Q: The target is a NUDIX domain-containing protein from an Armatimonadota bacterium, and the binder is a 70-residue minibinder. Structures and outcomes alike are computed by a prediction model, not measured, so whether any design really binds is unknown.
Target sequence: MNDSPLPERPSARLLIVDQEHQAILLLRVNDPHLSARGDGRACWVTPGGGVDPGESFAQTAVRELWEETGLVAGRNAIIGGIVRDCRRVVPWGNPATPTQMLSIERYFAVRLLCAPSTVCDTNLVEGERAFICDYKWWTEAAIRSAADAGTDAFFPGDVPDYFTDAIAAASAASGV
Starting binder sequence: MSVDEIFEALEEEVYEHLKSALGKVDVKAELDGKEYPLLRAPKPENDEEIDEAMEEFRERIEEVKEEVRR
Trial 1 puts lysine in place of Val25, in the binder's first strand. What happens?

A: The substitution ranks far worse, so the starting design remains the best design so far. Val25 makes only slight contact with the target's Asp85, while Lys25 forms a salt bridge with it. Yet nearby binder residues lose out: Leu22 and Gly23 no longer make backbone hydrogen bonds to Asp85, and Ala29 no longer rests against the target's Val89. The likely reading is that one new charge pair does not repay those losses.

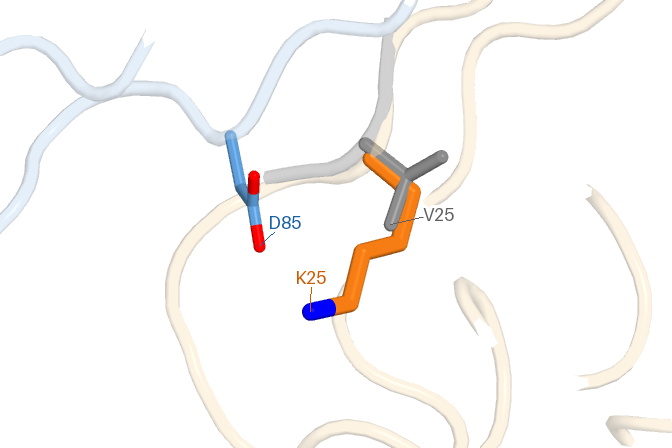
Lysine in place of Val25 on the binder, with the old side chain in gray, the new one in orange and the target's Asp85 in blue. Only one of the repeated predictions is pictured each time, with dashes for its possible hydrogen bonds; the text goes by what most predictions agree on, which may be fewer bonds.

Q: Trial 2 places valine at the next strand position, in place of Asp26. How does it fare?

A: It outperforms the starting design in silico and becomes the best design so far. Asp26 sits close to the target's Asp158, a pairing of like charges. Val26 keeps the backbone hydrogen bonds with the target's Asp85 and Arg87 and the packing on Cys86, but carries no charge. Relief from that repulsion may explain the gain, even though the binder's Ala9, Val27 and Arg40 each lose a contact.

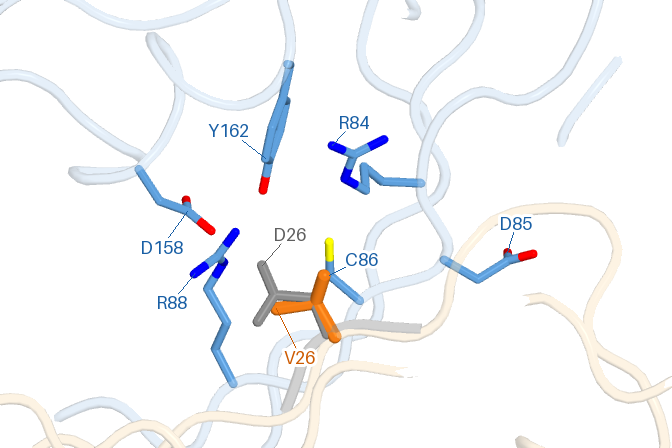
Valine in place of Asp26, with the target's Arg84, Asp85, Cys86, Arg88, Asp158 and Tyr162.

Q: Trial 3 puts proline in place of Lys24, at the start of the same strand.

A: This one scores far below the best design so far, which is kept. Lys24 has a salt bridge with the target's Asp165, packs on Arg84 despite the like charge, and shares backbone hydrogen bonds with Val83 and Asp85. With Pro24 the model cannot place the binder confidently, so there are no new contacts to compare. Proline generally suits a paired strand poorly, which is a probable cause.

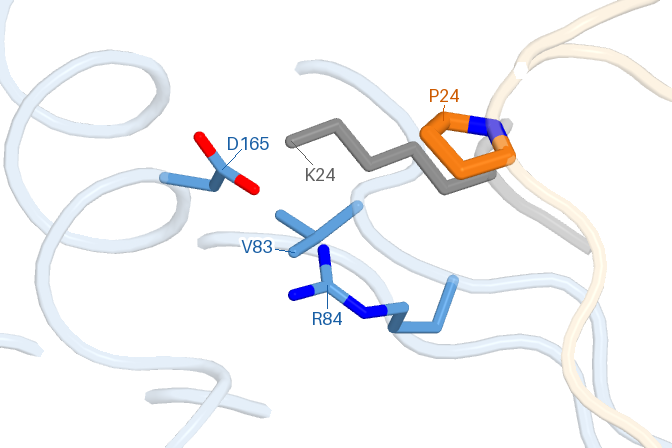
Proline in place of Lys24, laid onto the earlier design's pose, with the target's Val83, Arg84 and Asp165.

Q: Trial 4 shortens a side chain further along that strand: aspartate in place of Glu30.

A: The two rank about level, and Glu30 stays. Glu30 forms a salt bridge with the target's Arg37, packs on Pro91 and pairs through its backbone with Val89. Asp30 keeps the last two but not the salt bridge, perhaps because its side chain is shorter. That charge pair seems to add little to the prediction.

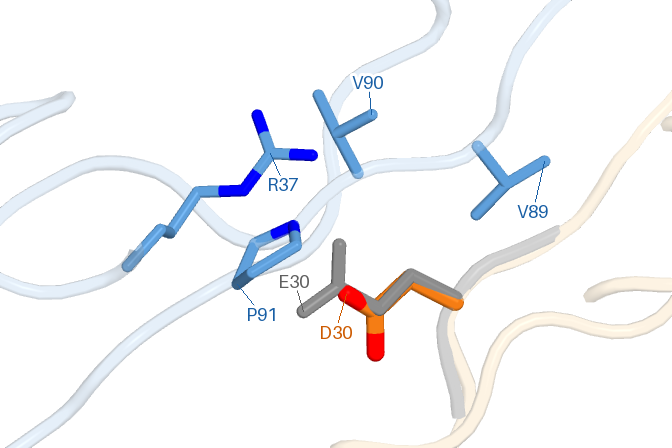
Aspartate in place of Glu30, with the target's Arg37, Val89, Val90 and Pro91.

Q: Trial 5 reverses a charge in the middle of the strand, with aspartate in place of Lys28.

A: Binding is predicted to strengthen by a large margin, and Asp28 is carried forward. Lys28 has a salt bridge with the target's Asp158 but lies close to Arg88, a like charge. Asp28 swaps these roles, bridging to Arg88 and sitting near Asp158, while the backbone hydrogen bonds with Arg87 and Val89 persist. Taking a positive charge away from Arg88 may be what helps. The binder's Arg40 also shifts, now forming a salt bridge with Asp158 instead of Asp161.

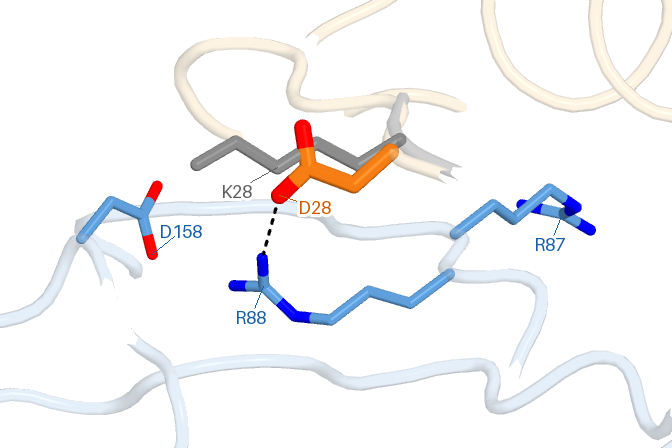
Aspartate in place of Lys28, with the target's Arg87, Arg88 and Asp158.

Q: Trial 6 moves to the first helix, with valine in place of Ala9.

A: There is no real change in rank, and Ala9 is kept. Ala9 only grazes the target's Ser4 and Leu6, whereas Val9 packs on Pro5 and Leu6. The larger side chain finds more surface, but the extra contact appears to be worth little here.

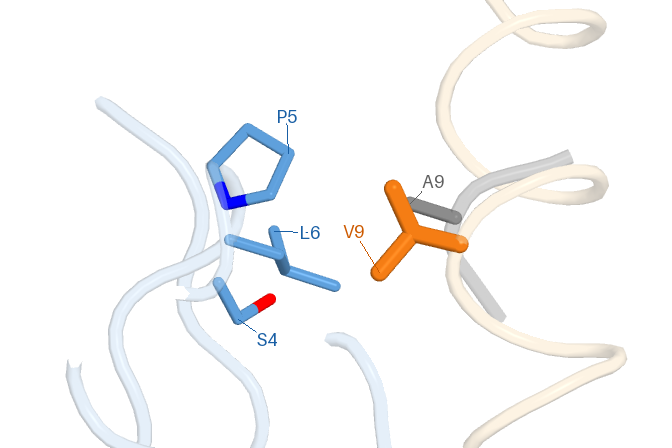
Valine in place of Ala9, with the target's Ser4, Pro5 and Leu6.

Q: Trial 7 makes two substitutions: proline in place of Met1, in the loop before the helix, and leucine in place of His17, within the helix.

A: Together they score above the best design so far and replace it. Met1 packs on the target's Leu6, and Pro1 on Pro5. The side chain of His17 hydrogen-bonds to the backbone of Asp85 and also to Arg87; Leu17 gives up both bonds but still packs on those two residues. Elsewhere, the binder's Ala9 gains contact with Pro5 and Val27 with Arg87. The contacts do not clearly explain the gain, and nothing separates the two substitutions.

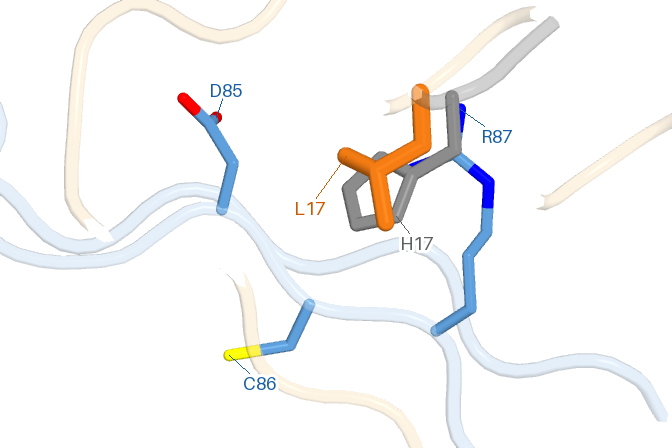
Leucine in place of His17, with the target's Asp85, Cys86 and Arg87.

Q: Trial 8 also pairs two helix substitutions: phenylalanine in place of Glu13 and isoleucine in place of Leu17.

A: The pair ranks worse, so Glu13 and Leu17 remain. Glu13 lies near the target's Glu8, a like charge, but has a salt bridge with Arg87 and packs on Leu102. Phe13 packs on Glu8 and Leu102 without any charge pairing. Ile17 holds Leu17's contacts with Asp85 and Arg87 and adds Cys86. The lost salt bridge is a plausible cause, though the two changes were not tested apart.

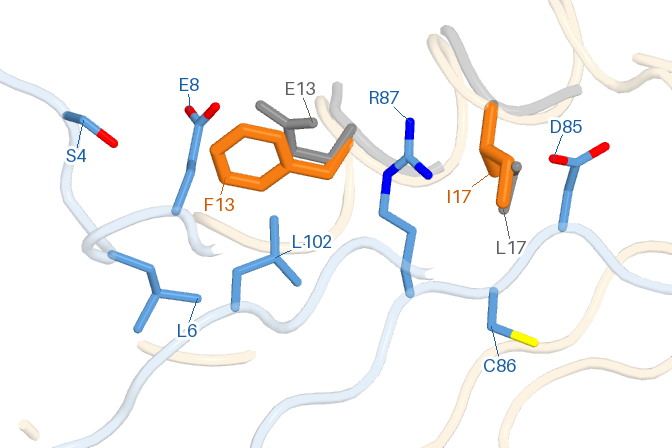
Phenylalanine in place of Glu13 and isoleucine in place of Leu17, with the target's Ser4, Leu6, Glu8, Asp85, Cys86, Arg87 and Leu102.

Q: Trial 9 returns to the strand, with asparagine in place of Asp28.

A: It performs on a par with Asp28, which is retained. Asn28 keeps the backbone pairing with the target's Arg87 and Val89 but has no charge, so both the salt bridge with Arg88 and the closeness of like charges at Asp158 disappear. Those two effects may roughly cancel. A negative charge therefore does not look essential here.

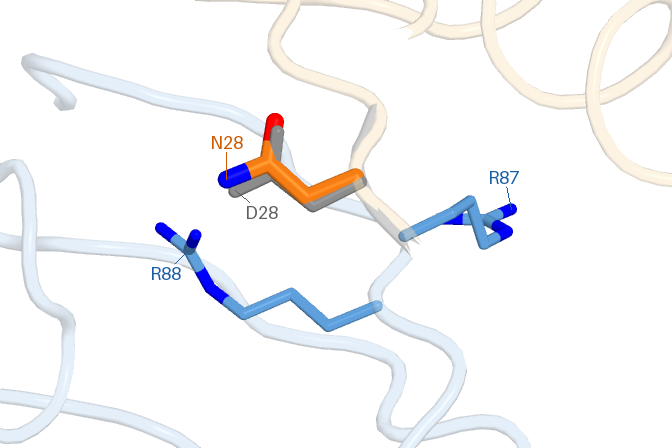
Asparagine in place of Asp28, with the target's Arg87 and Arg88.

Q: Trial 10 sets two aromatic residues side by side: phenylalanine in place of Ala29 and phenylalanine in place of Glu30.

A: The outcome is about even, and the best design so far stands. Phe29 still packs on the target's Val89, as Ala29 does. Phe30 loses the salt bridge with Arg37 but packs on it, as well as on Val90 and Pro91, and its backbone bonds to Gln100 in addition to Val89. Added hydrophobic contact may offset the lost charge pair.

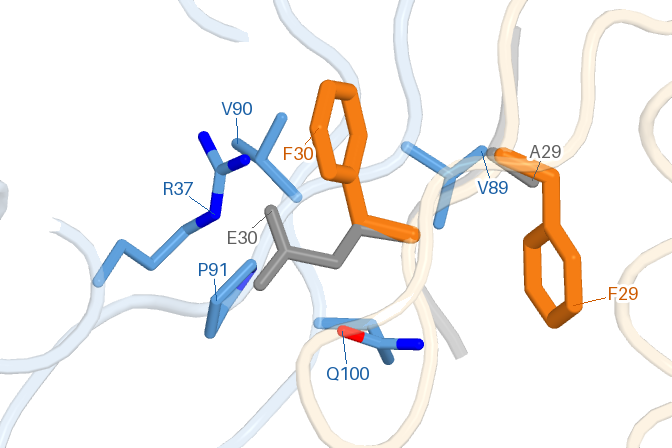
Phenylalanine in place of Ala29 and of Glu30, with the target's Arg37, Val89, Val90, Pro91 and Gln100.

Q: Trial 11 alters the loop leading into the strand, with tyrosine in place of Leu22 and leucine in place of Gly23.

A: The double substitution is predicted to weaken binding greatly, and it is dropped. Leu22 packs on the target's Ile82 and Arg106, and the backbones of both Leu22 and Gly23 hydrogen-bond to Asp85. Neither replacement is placed with confidence. Extra bulk in a closely engaged loop may be to blame, but which residue matters more is unknown.

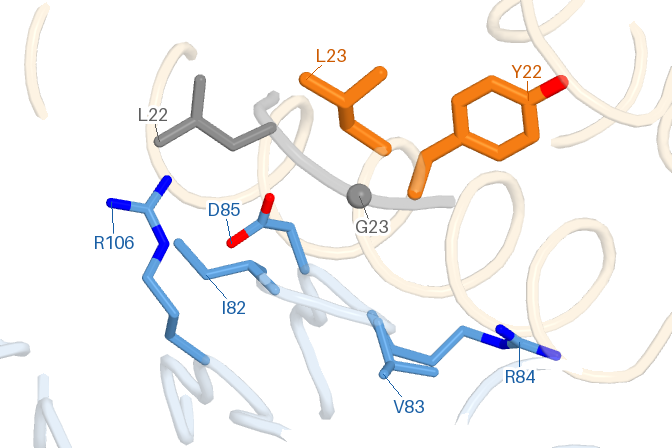
Tyrosine in place of Leu22 and leucine in place of Gly23, laid onto the earlier design's pose, with the target's Ile82, Val83, Arg84, Asp85 and Arg106.

Q: Trial 12 tries aspartate in place of Glu30 again, now in the current design.

A: Once more it is a near tie, and Glu30 stays. This time Asp30 retains every contact of Glu30: the salt bridge with the target's Arg37, the packing on Pro91 and the backbone pairing with Val89. Like charge and similar contacts fit the unchanged rank.

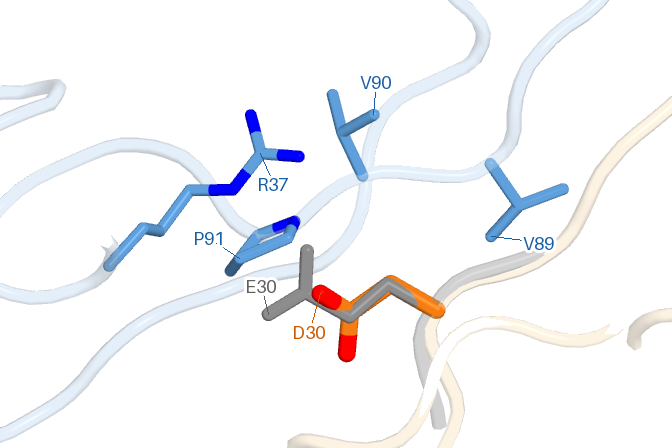
Aspartate in place of Glu30 in the current design, with the target's Arg37, Val89, Val90 and Pro91.

Q: Trial 13 reverses the charge there, with arginine in place of Glu30.

A: Even this ranks about the same, so Glu30 is kept. Arg30 sits beside the target's Arg37, a like charge, yet packs on it and on Pro91 and keeps the backbone pairing with Val89. The preserved packing and pairing may outweigh the charge.

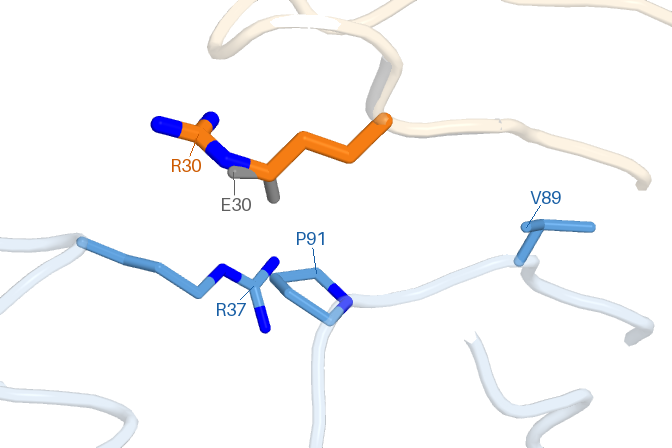
Arginine in place of Glu30, with the target's Arg37, Val89 and Pro91.

Q: Trial 14 goes to the second strand, with lysine in place of Arg40.

A: Neither version pulls ahead, and Arg40 remains. Arg40 has a salt bridge with the target's Asp158 and lies near Arg88; Lys40 bridges to Asp161 instead. Either positive side chain finds an acidic partner, which may be why the swap is neutral.

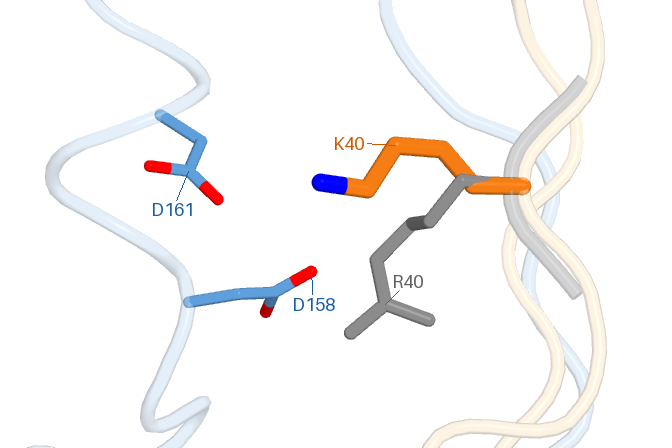
Lysine in place of Arg40, with the target's Asp158 and Asp161.

Q: Trial 15 puts glutamate in place of Ala29.

A: It underperforms badly in silico and is not carried forward. Ala29 packs on the target's Val89, but with Glu29 the model gives no trustworthy placement. A charged side chain probably suits that nonpolar neighbor poorly.

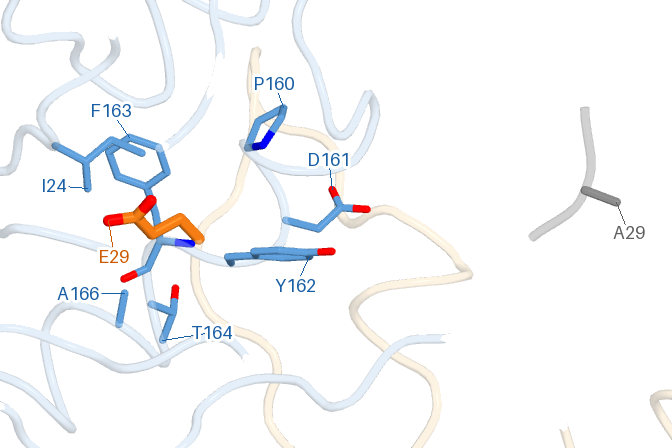
Glutamate in place of Ala29, laid onto the earlier design's pose, with the target's Ile24, Pro160, Asp161, Tyr162, Phe163, Thr164 and Ala166.

Q: Which design stands as the overall best?

A: The one from trial 7, carrying Pro1, Leu17, Val26 and Asp28. It ranks far better than the start.
Final binder sequence: PSVDEIFEALEEEVYELLKSALGKVVVDAELDGKEYPLLRAPKPENDEEIDEAMEEFRERIEEVKEEVRR

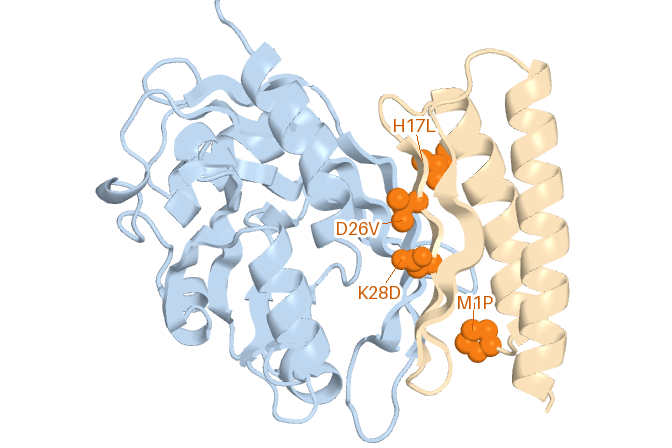
The whole final complex, with the target in pale blue, the binder in pale orange and the side chains that differ from the start as orange spheres.

Q: What, then, does this target want from a binder?

A: The predictions favor a strand, binder residues 24 to 30, that pairs through its backbone with the target's Val83 to Val89. Lys24 suits the start of it, near Asp165, and proline there is best avoided. Position 25 favors valine over lysine. Position 26 favors uncharged valine over aspartate, near Asp158. Beside Arg88, position 28 favors aspartate or asparagine over lysine. Position 29 should avoid glutamate; alanine works, and phenylalanine is tolerated when tested together with Phe30. Position 30 is forgiving, accepting acidic, basic or, in that same pair, aromatic side chains.

Around the strand, the evidence favors keeping Leu22 and Gly23, whose joint replacement fares very poorly. On the helix, Glu13 with Leu17 is preferred to Phe13 with Ile17, and Leu17 arrived alongside Pro1, so their separate merits stay open. Position 9 takes alanine or valine equally well. At position 40, either arginine or lysine can meet the target's acidic Asp158 or Asp161.